Researcher: The target is an anti-sigma factor antagonist from Nocardiopsaceae: MANDAGFSVRERFRCSGATVVPVHGEIDLATADHLRDRLLRTARHRAHDCLVVDMSGLDFFDASGVRSLVAVHHELTRQGRHLALAEPAPVAARVIQALELESLFEVYPVVRMARAHADGRPVHHAPDTGCTVPGTS

The starting nanobody, numbered sequentially along its chain, is: QVQLQESGGGLVQAGGSLRLSCAASGYTGTFNIMAWYRQAPGKEREFVAAILSDGDTAYADSVKGRFTISRDNAKNTVYLQMNSLKPEDTAVYYCAAYLPGRAPGRTYWGQGTQVTVSS

Predicted starting complex, target first:
């Protein structure tokens, strides 16, 4: 609303960067707790980063995996940090769409996009107008 | 109030080309990311291409080398040049635009434009 007097930065995450965590294989009831614990350990080691889960390597993903991601989401949110999902393999994309998880998570189609935007840093430059260094290739 | 409108779809023979456009209205800034997705009958929506506000691009493997995404920030418009089209490219193509990285993020979608590639 107003960004004059009383400008608020509380709408931004408190992350200075983003750490990408690749996840491979099958995430089901037998493995979902391990995923949650791995993500939480990574978050502790990278205490100033938001996290991006790279889901491109998943072979299976179900509701137990969702529950683990939700648990990590809640913990990072309590810390003012962000969990984003990126590049979901078809099995994960189906679950994300069916459960409408985009209402809870930022879901990016490619990891590079998530890295560019998952750290929560504000955009404070004018839009790129196409001004470039003269043509070298 | 953000609205995305795709155009440029149609029927084309295999090997042909089409250029899709997506114009955004109701937003005065620059979207950080604009993207194209597609959905064939009976299939899930899949990623095609994305372009960041700094001009960096990404493509699905199935379209690399054949499709080119670009944007015109002055018109708040994203384009998809589709060359060497194959019957497998037949789908409804959707434009997507992403607001800056704020949680929860907001993704806007267009209504879609049909692309049909005949053999």
């Amino acid at each position: 609303m107003a960004n004059d007097a009383g400008f608020s930065v509380r709408e931004r995450f408190r992350c200075s960067g983003a750490t990408v965590v690749p996840v491979h294989g099958e995430i089901d009831l037998a493995t979902a707790d391990h995923l949650r614990d791995r993500l939480l350990r990574t978050a502790r080691h990278r205490a100033h980063d938001c996290l991006v889960v790279d889901m491109s390597g998943l072979d299976f993903f179900d509701a137990s995996g969702v529950r683990s991601l939700v648990a990590v989401h809640h913990e990072l949110t309590r810390q003012g940090r962000h969990l984003a999902l990126a590049e979901p393999a078809p099995v994960a994309a189906r679950v994300i769409q069916a459960l409408e998880l985009e209402s809870l998570f930022e879901v990016y189609p490619v990891v590079r996009m998530a890295r560019a935007h998952a750290d929560g840093r504000p955009v404070h430059h004018a839009p790129d107008t196409g001004c470039t260094v003269p043509g070298t290739s | 109030q953000v609205q995305l409108q795709e155009s440029g779809g149609g029927l084309v023979q295999a090997g042909g080309s089409l250029r899709l456009s997506c114009a955004a209205s109701g937003y005065t800034g620059t979207f950080n990311i604009m993207a194209w997705y597609r959905q064939a009958p009976g299939k899930e929506r899949e990623f095609v291409a994305a372009i960041l506000s700094d001009g960096d691009t990404a493509y699905a493997d199935s379209v690399k080398g054949r499709f080119t995404i670009s944007r015109d920030n002055a018109k708040n418009t994203v384009y998809l040049q589709m060359n060497s089209l194959k019957p497998e490219d037949t789908a409804v193509y959707y434009c997507a635009a992403y607001l800056p990285g704020r949680a929860p993020g907001r993704t806007y979608w267009g209504q879609g434009t049909q692309v049909t590639v005949s053999s």

Modeller: Every structure and effect described here comes from a computed prediction of the interface, not from measurement.

Researcher: The first mutant changes P to Y at position 100, in the binder's CDR3, where proline has no consistent contact with the target. What happens?

Modeller: Predicted binding is improved, making this mutant the incumbent, the design that further mutations build on. The tyrosine lies against target Y108, A116 and H117 and hydrogen bonds to the backbone of M113. The binder repositions, and its Q39 gains a hydrogen bond to target Q97. A large ring with a polar tip probably reaches surface that proline cannot.

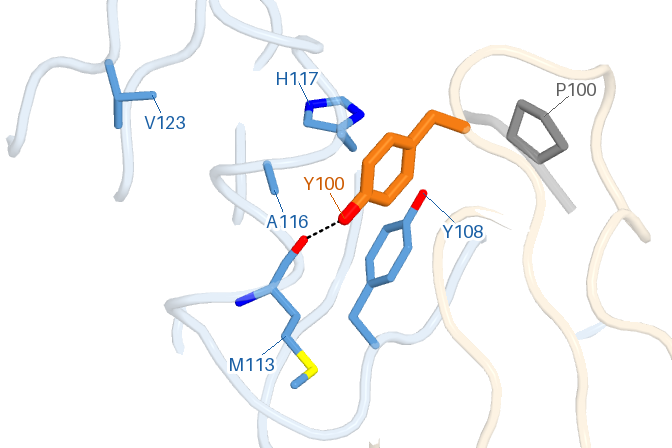
P to Y at binder position 100, with the old side chain gray, the new one orange, and target Y108, M113, A116, H117 and V123 blue. In every panel, a dashed line is a polar contact in that particular model; the discussion ignores those that don't recur across predictions.

Researcher: Next door, glycine only grazes target F13 and E106. What about G to S at position 101?

Modeller: That reduces predicted binding. The binder moves, leaving serine brushing target V9 and R10. Those hydrogen bonds from binder Q39 and Y100 disappear, as does the contact of binder Y98 with target P109. The loop may need glycine's backbone freedom.

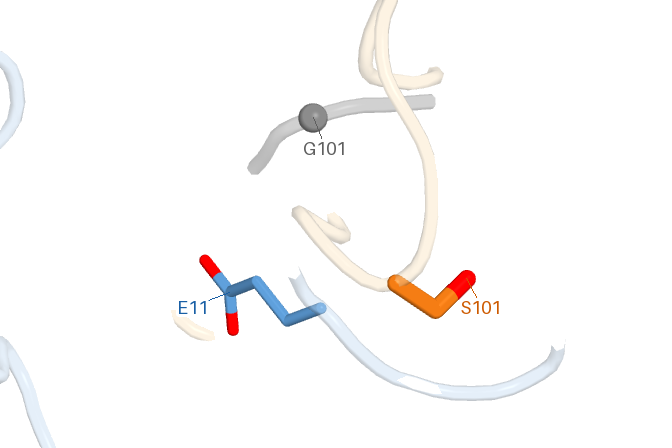
G to S at position 101 near target E11, with the old binder overlaid on the new pose.

Researcher: Take D to Y at position 56, in CDR2, with R to T at position 106, in CDR3. The aspartate forms a salt bridge with target R112, while the arginine has no regular partner.

Modeller: Predicted binding is reduced, so neither is kept. Binder Y56 rests against R112 without the charge pairing, and T106 stays unengaged. The pose changes, adding some contacts but losing others, including binder T57's backbone hydrogen bond to R112. The missing salt bridge is a plausible cause, though the two mutations are not separated.

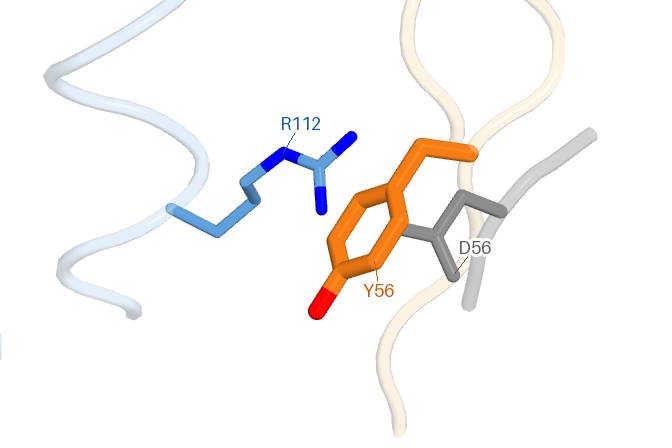
D to Y at position 56, beside target R112.

Researcher: How about I to L at position 51, in CDR2, with Y to G at position 98, in CDR3? The isoleucine skims target M113, and the tyrosine sits against target Y108 and P109.

Modeller: The pair improves predicted binding and becomes the incumbent. Neither new residue holds a target contact, but the binder resettles: its Y27 and L99 meet target F7, and its Y100 reaches target E106 while giving up A116 and the M113 hydrogen bond. Removing a bulky ring may let CDR3 sit better, but neither mutation can be credited alone.

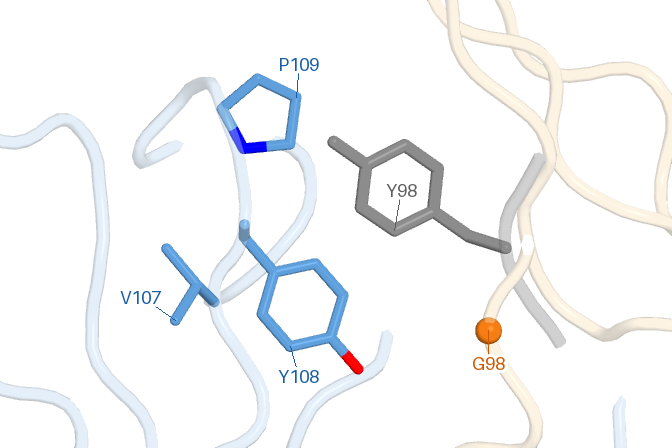
Y to G at position 98, with target V107, Y108 and P109.

Researcher: Binder Y100 now contacts target E106 and Y108 and hydrogen bonds to the backbone of V107. What does Y to P at position 100 do?

Modeller: Predicted binding is greatly reduced, and no reliable pose emerges. Proline offers neither the aromatic surface nor the hydrogen bonding of tyrosine, which probably explains the loss.

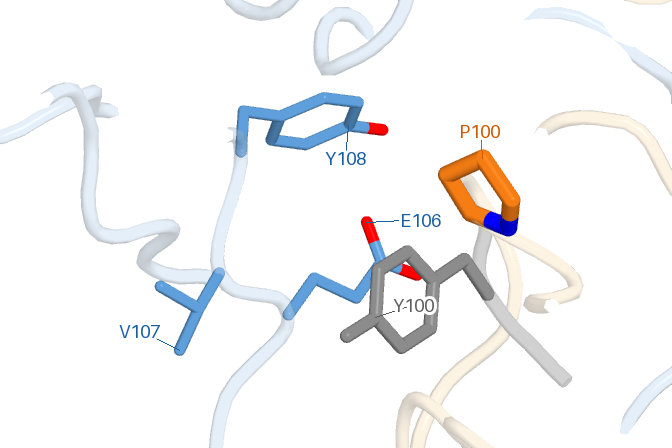
Y to P at position 100, with target E106, V107 and Y108.

Researcher: In CDR1, consider G to S at position 29. That glycine has no lasting contact with the target.

Modeller: Predicted binding is sharply reduced. Serine finds no partner either, and the binder shifts, taking its Y27 and L99 off target F7. Direct contacts at position 29 don't explain this; an altered loop shape might.

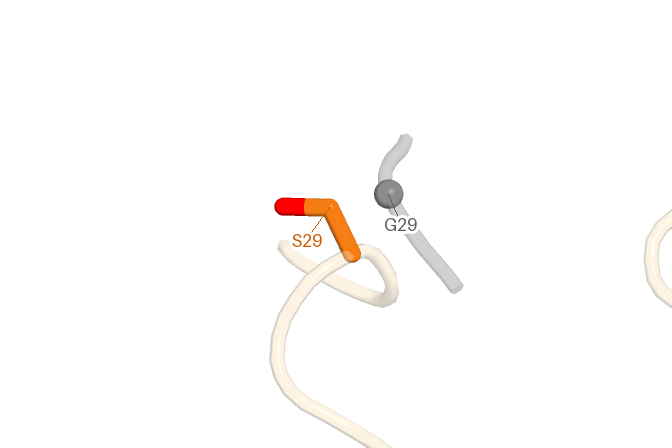
G to S at position 29, with the old binder overlaid on the new pose and no target residue near enough to draw.

Researcher: And L to D at position 52, in CDR2, where leucine leans on target M113?

Modeller: Predicted binding is improved, and this is the new incumbent. Aspartate keeps the M113 contact and adds both packing and a hydrogen bond with target H117. Elsewhere, binder T30 meets target V123, binder I33 meets target Y108, and binder A103 bonds backbone to backbone with target R10. A short carboxylate probably suits the histidine, offering a hydrogen bond that leucine's side chain cannot.

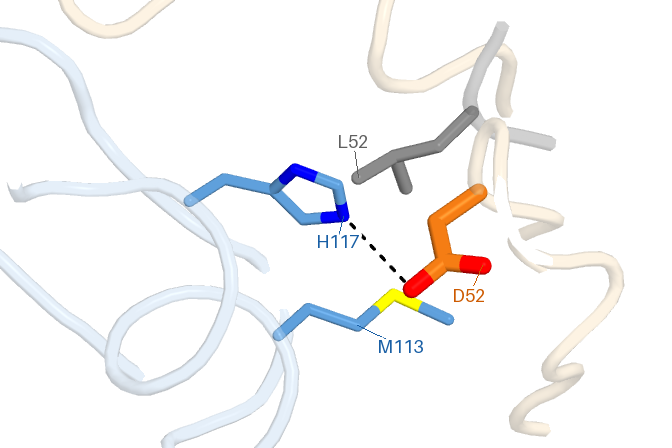
L to D at position 52, with target M113 and H117.

Researcher: One mutant combines A to I at position 58, in CDR2, with G to H at position 105, in CDR3. The alanine sits against target V110, and the glycine lightly touches target E102 and E106.

Modeller: The result is a large reduction in predicted binding, and the binder cannot be placed with confidence. Both mutations add bulk, so crowding is plausible at either site.

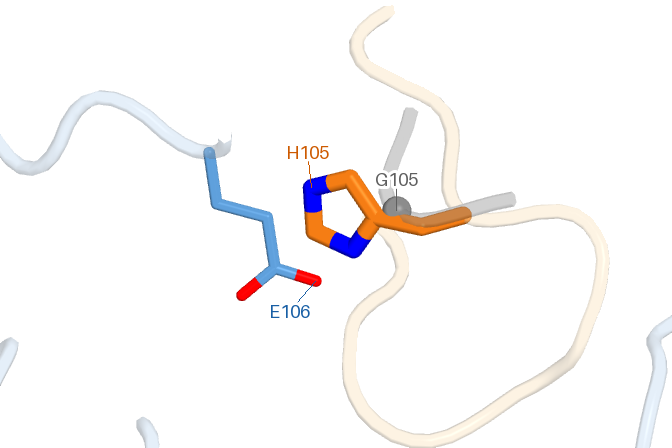
G to H at position 105 near target E106, with the mutant overlaid on the earlier pose.

Researcher: What of Y to R at position 100? The incumbent's tyrosine lies along target E106, V107 and Y108, still bonded to the V107 backbone.

Modeller: Predicted binding is much reduced. In an altered pose, arginine contacts target G120, R121 and V123, hydrogen bonding to the G120 backbone. Binder V2, Y27 and L99 all leave target F7. Together with the proline result, this suggests that tyrosine anchors the loop in a way that length and polarity alone do not.

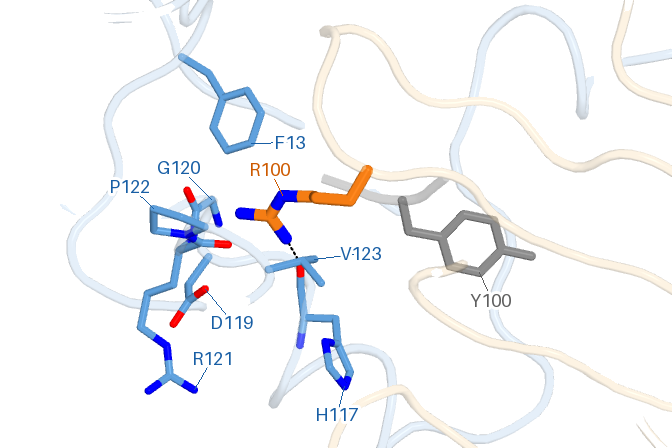
Y to R at position 100 near target G120, R121 and V123, with the old binder overlaid on the new pose.

Researcher: The backbone of binder G101 now hydrogen bonds to target E106. How does G to F at position 101 fare?

Modeller: It strongly reduces predicted binding. That bond survives and the ring reaches target H117 and R121, but the binder moves, and its D52 loses the hydrogen bond to H117. Binder V2 and T30 also lose their contacts. Accommodating the ring seems to cost more than its packing returns.

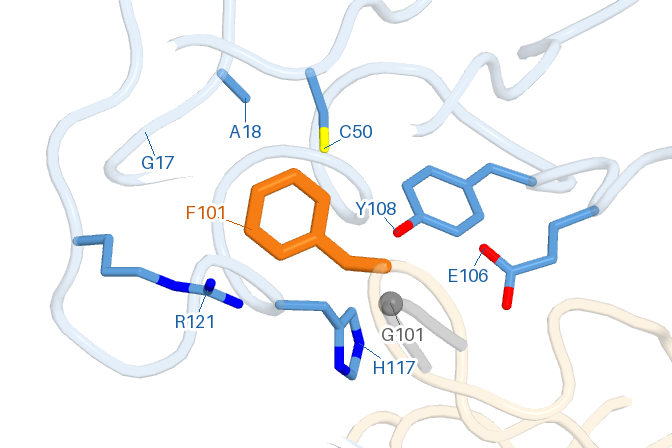
G to F at position 101, with target residues including E106, Y108, H117 and R121.

Researcher: Suppose I to Q at position 33, in CDR1, comes with A to L at position 58. The isoleucine contacts target Y108 and M113, and the alanine target V110.

Modeller: Predicted binding is heavily reduced, with no dependable pose to inspect. Glutamine may be too polar for that hydrophobic patch, or leucine too large beside V110; the pair cannot tell us which.

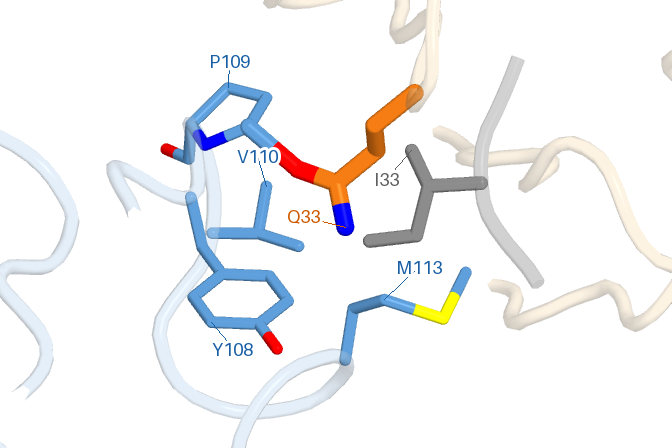
I to Q at position 33, with target Y108, P109, V110 and M113.

Researcher: What about A to Y at position 103, in CDR3? The alanine shares a backbone hydrogen bond with target R10.

Modeller: Predicted binding is essentially unchanged, so the incumbent stays. Tyrosine lies against target F13 instead. Binder I33 and A50 gain contacts, while T30 loses target V123 and Y100 loses its bond to target V107. Gains and losses appear to cancel.

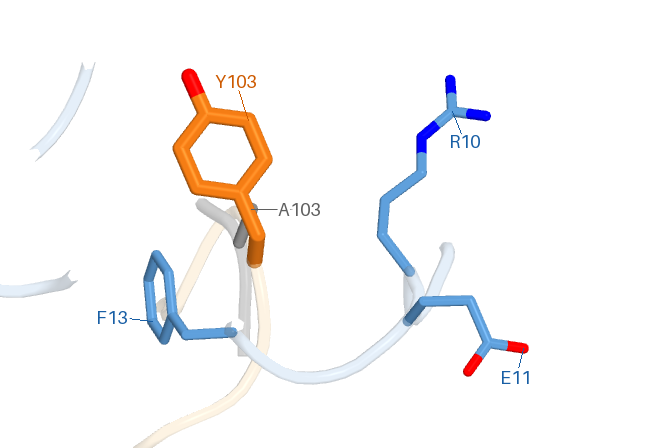
A to Y at position 103, with target R10, E11 and F13.

Researcher: Now N to T at position 32, in CDR1, together with G to W at position 101. The asparagine rests on target H117, and the glycine has its backbone bond to target E106.

Modeller: Together they reduce predicted binding. Threonine still contacts H117, but in the shifted pose tryptophan only brushes target F13 and E106, without the hydrogen bond. That fits a preference for glycine at 101, although the threonine may contribute.

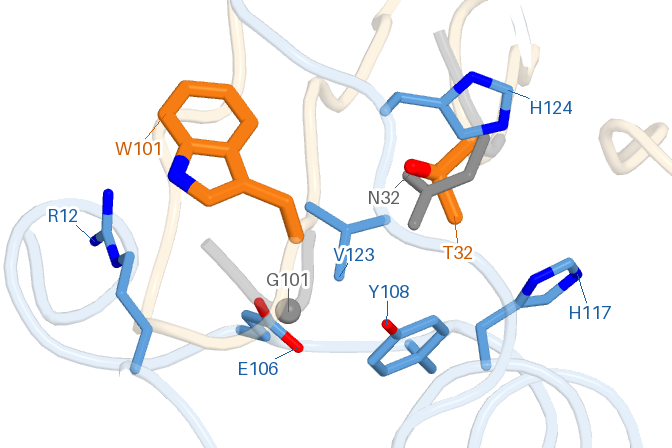
G to W at position 101 and N to T at position 32 near target E106, Y108 and H117, with the old binder overlaid on the new pose.

Researcher: In CDR2, a serine sits just within reach of target H117 and V123. What follows from S to K at position 53?

Modeller: Predicted binding is reduced. Lysine settles against H117, but binder T30 loses target V123 and binder A103 loses its bond to target R10. The long, charged side chain may disturb the fit around it.

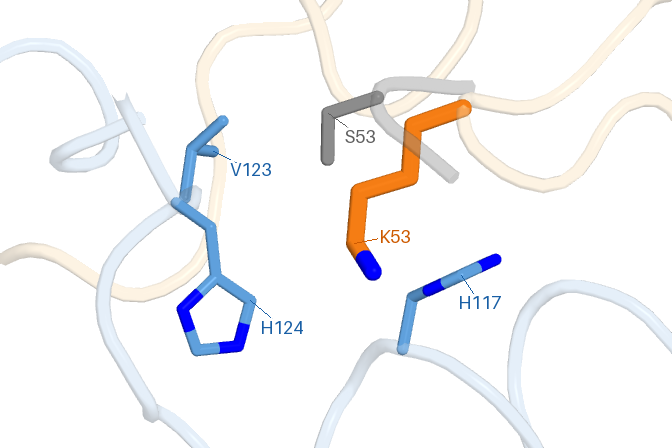
S to K at position 53, with target H117, V123 and H124.

Researcher: How does G to S at position 101 behave in this incumbent, where the glycine bonds to target E106?

Modeller: Here predicted binding is greatly reduced. Serine holds no contact, the pose changes, and binder V2, Y27 and L99 come off target F7. Since even a small side chain is costly, the loop probably relies on a conformation that favors glycine.

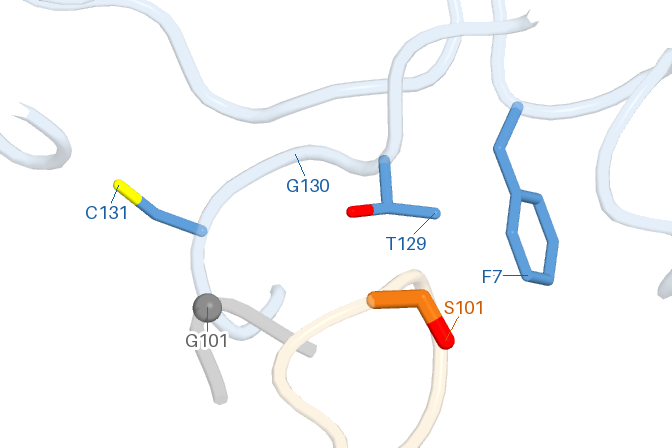
G to S at position 101 near target F7, T129, G130 and C131, with the old binder overlaid on the new pose.

Researcher: And A to S at position 58 alone, where alanine touches target V110?

Modeller: That brings a large reduction in predicted binding. Serine still touches V110, but binder Y27 and L99 lose target F7, and binder T30 loses target V123. A hydroxyl may be poorly suited to the nonpolar valine, though the local contact doesn't explain those other losses.

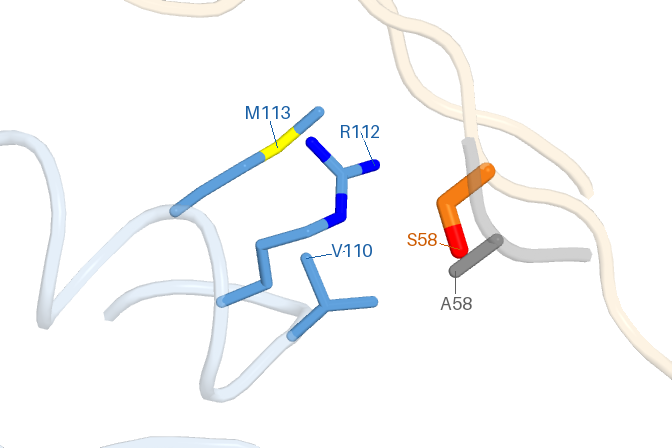
A to S at position 58, with target V110, R112 and M113.

Researcher: What does S to N at position 53 do, given serine's faint contact with target H117 and V123?

Modeller: It leaves predicted binding about the same, and serine is retained. Asparagine only skims those residues and target H124, while a few contacts elsewhere come and go. This peripheral site seems to tolerate a compact, neutral side chain better than lysine.

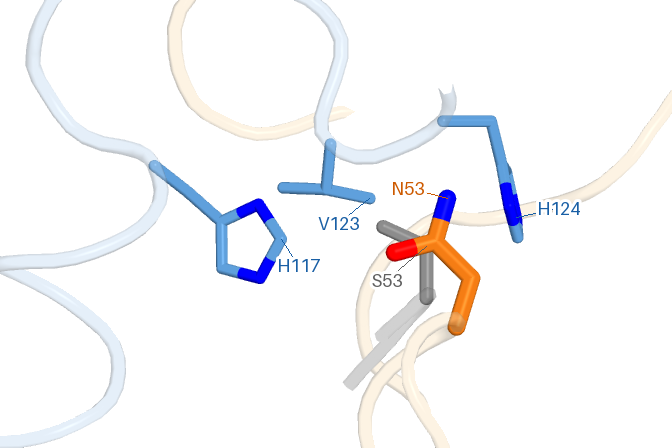
S to N at position 53, with target H117, V123 and H124.

Researcher: Consider G to L at position 105, where glycine makes glancing contact with target E102 and E106.

Modeller: Predicted binding is sharply reduced. Leucine presses against target F105 and E106, but the binder shifts, its V2 and Y27 leaving target F7 and its T30 leaving target V123. Bulk here probably pushes the binder out of position.

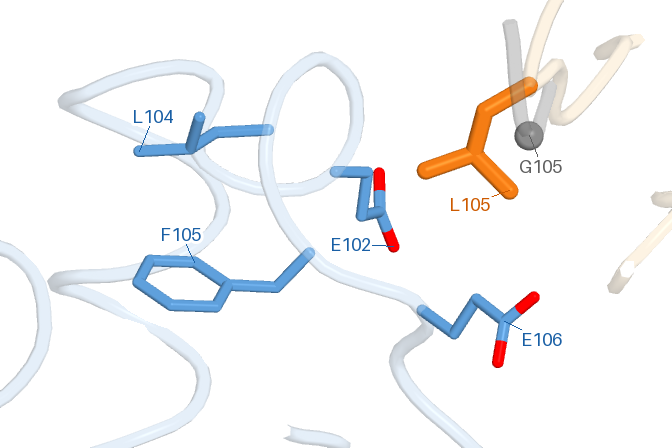
G to L at position 105 near target E102, L104, F105 and E106, with the old binder overlaid on the new pose.

Researcher: Which design comes out best overall?

Modeller: The incumbent carrying P to Y at position 100, I to L at position 51, Y to G at position 98 and L to D at position 52. Its predicted binding is greatly improved over the start, with moderate confidence in the modelled interface.

Its sequence is: QVQLQESGGGLVQAGGSLRLSCAASGYTGTFNIMAWYRQAPGKEREFVAALDSDGDTAYADSVKGRFTISRDNAKNTVYLQMNSLKPEDTAVYYCAAGLYGRAPGRTYWGQGTQVTVSS

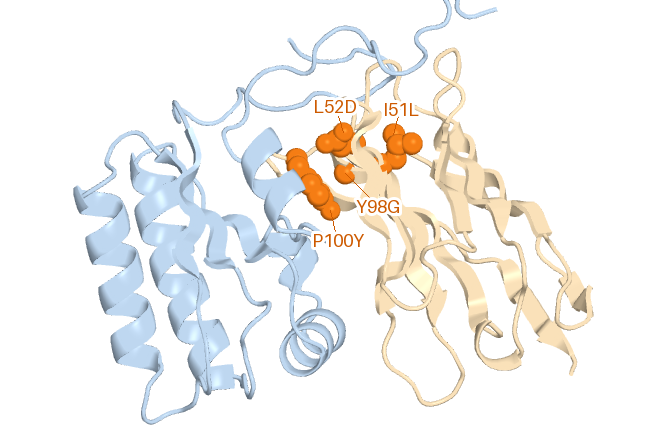
The whole final complex, with the target pale blue, the binder pale orange and the side chains that differ from the start as orange spheres.

Researcher: What does this target want from a binder?

Modeller: The predictions favor tyrosine at binder position 100, lying along target E106 to Y108, and a short hydrogen bond acceptor, aspartate, at 52 beside target H117. They also favor small, nonpolar alanine at 58 against target V110.

Around these, the modelled interface has hydrophobic contacts from binder V2, Y27, L99 and Y108 to target F7, and from binder I33, F47 and A50 to the patch of target Y108, P109 and M113. Binder E44, R45 and D56 form salt bridges with target R94, E102 and R112, respectively. None of these binder residues is mutated alone, so their individual weight is uncertain.

The predictions argue against replacing the binder's glycines at 29 and 101, adding bulk at 105, or putting serine at 58 or lysine at 53. They also warn against judging a side chain by its own new contacts: several mutants gain one locally while losing their hold on target F7 or V123, and their predicted binding is reduced.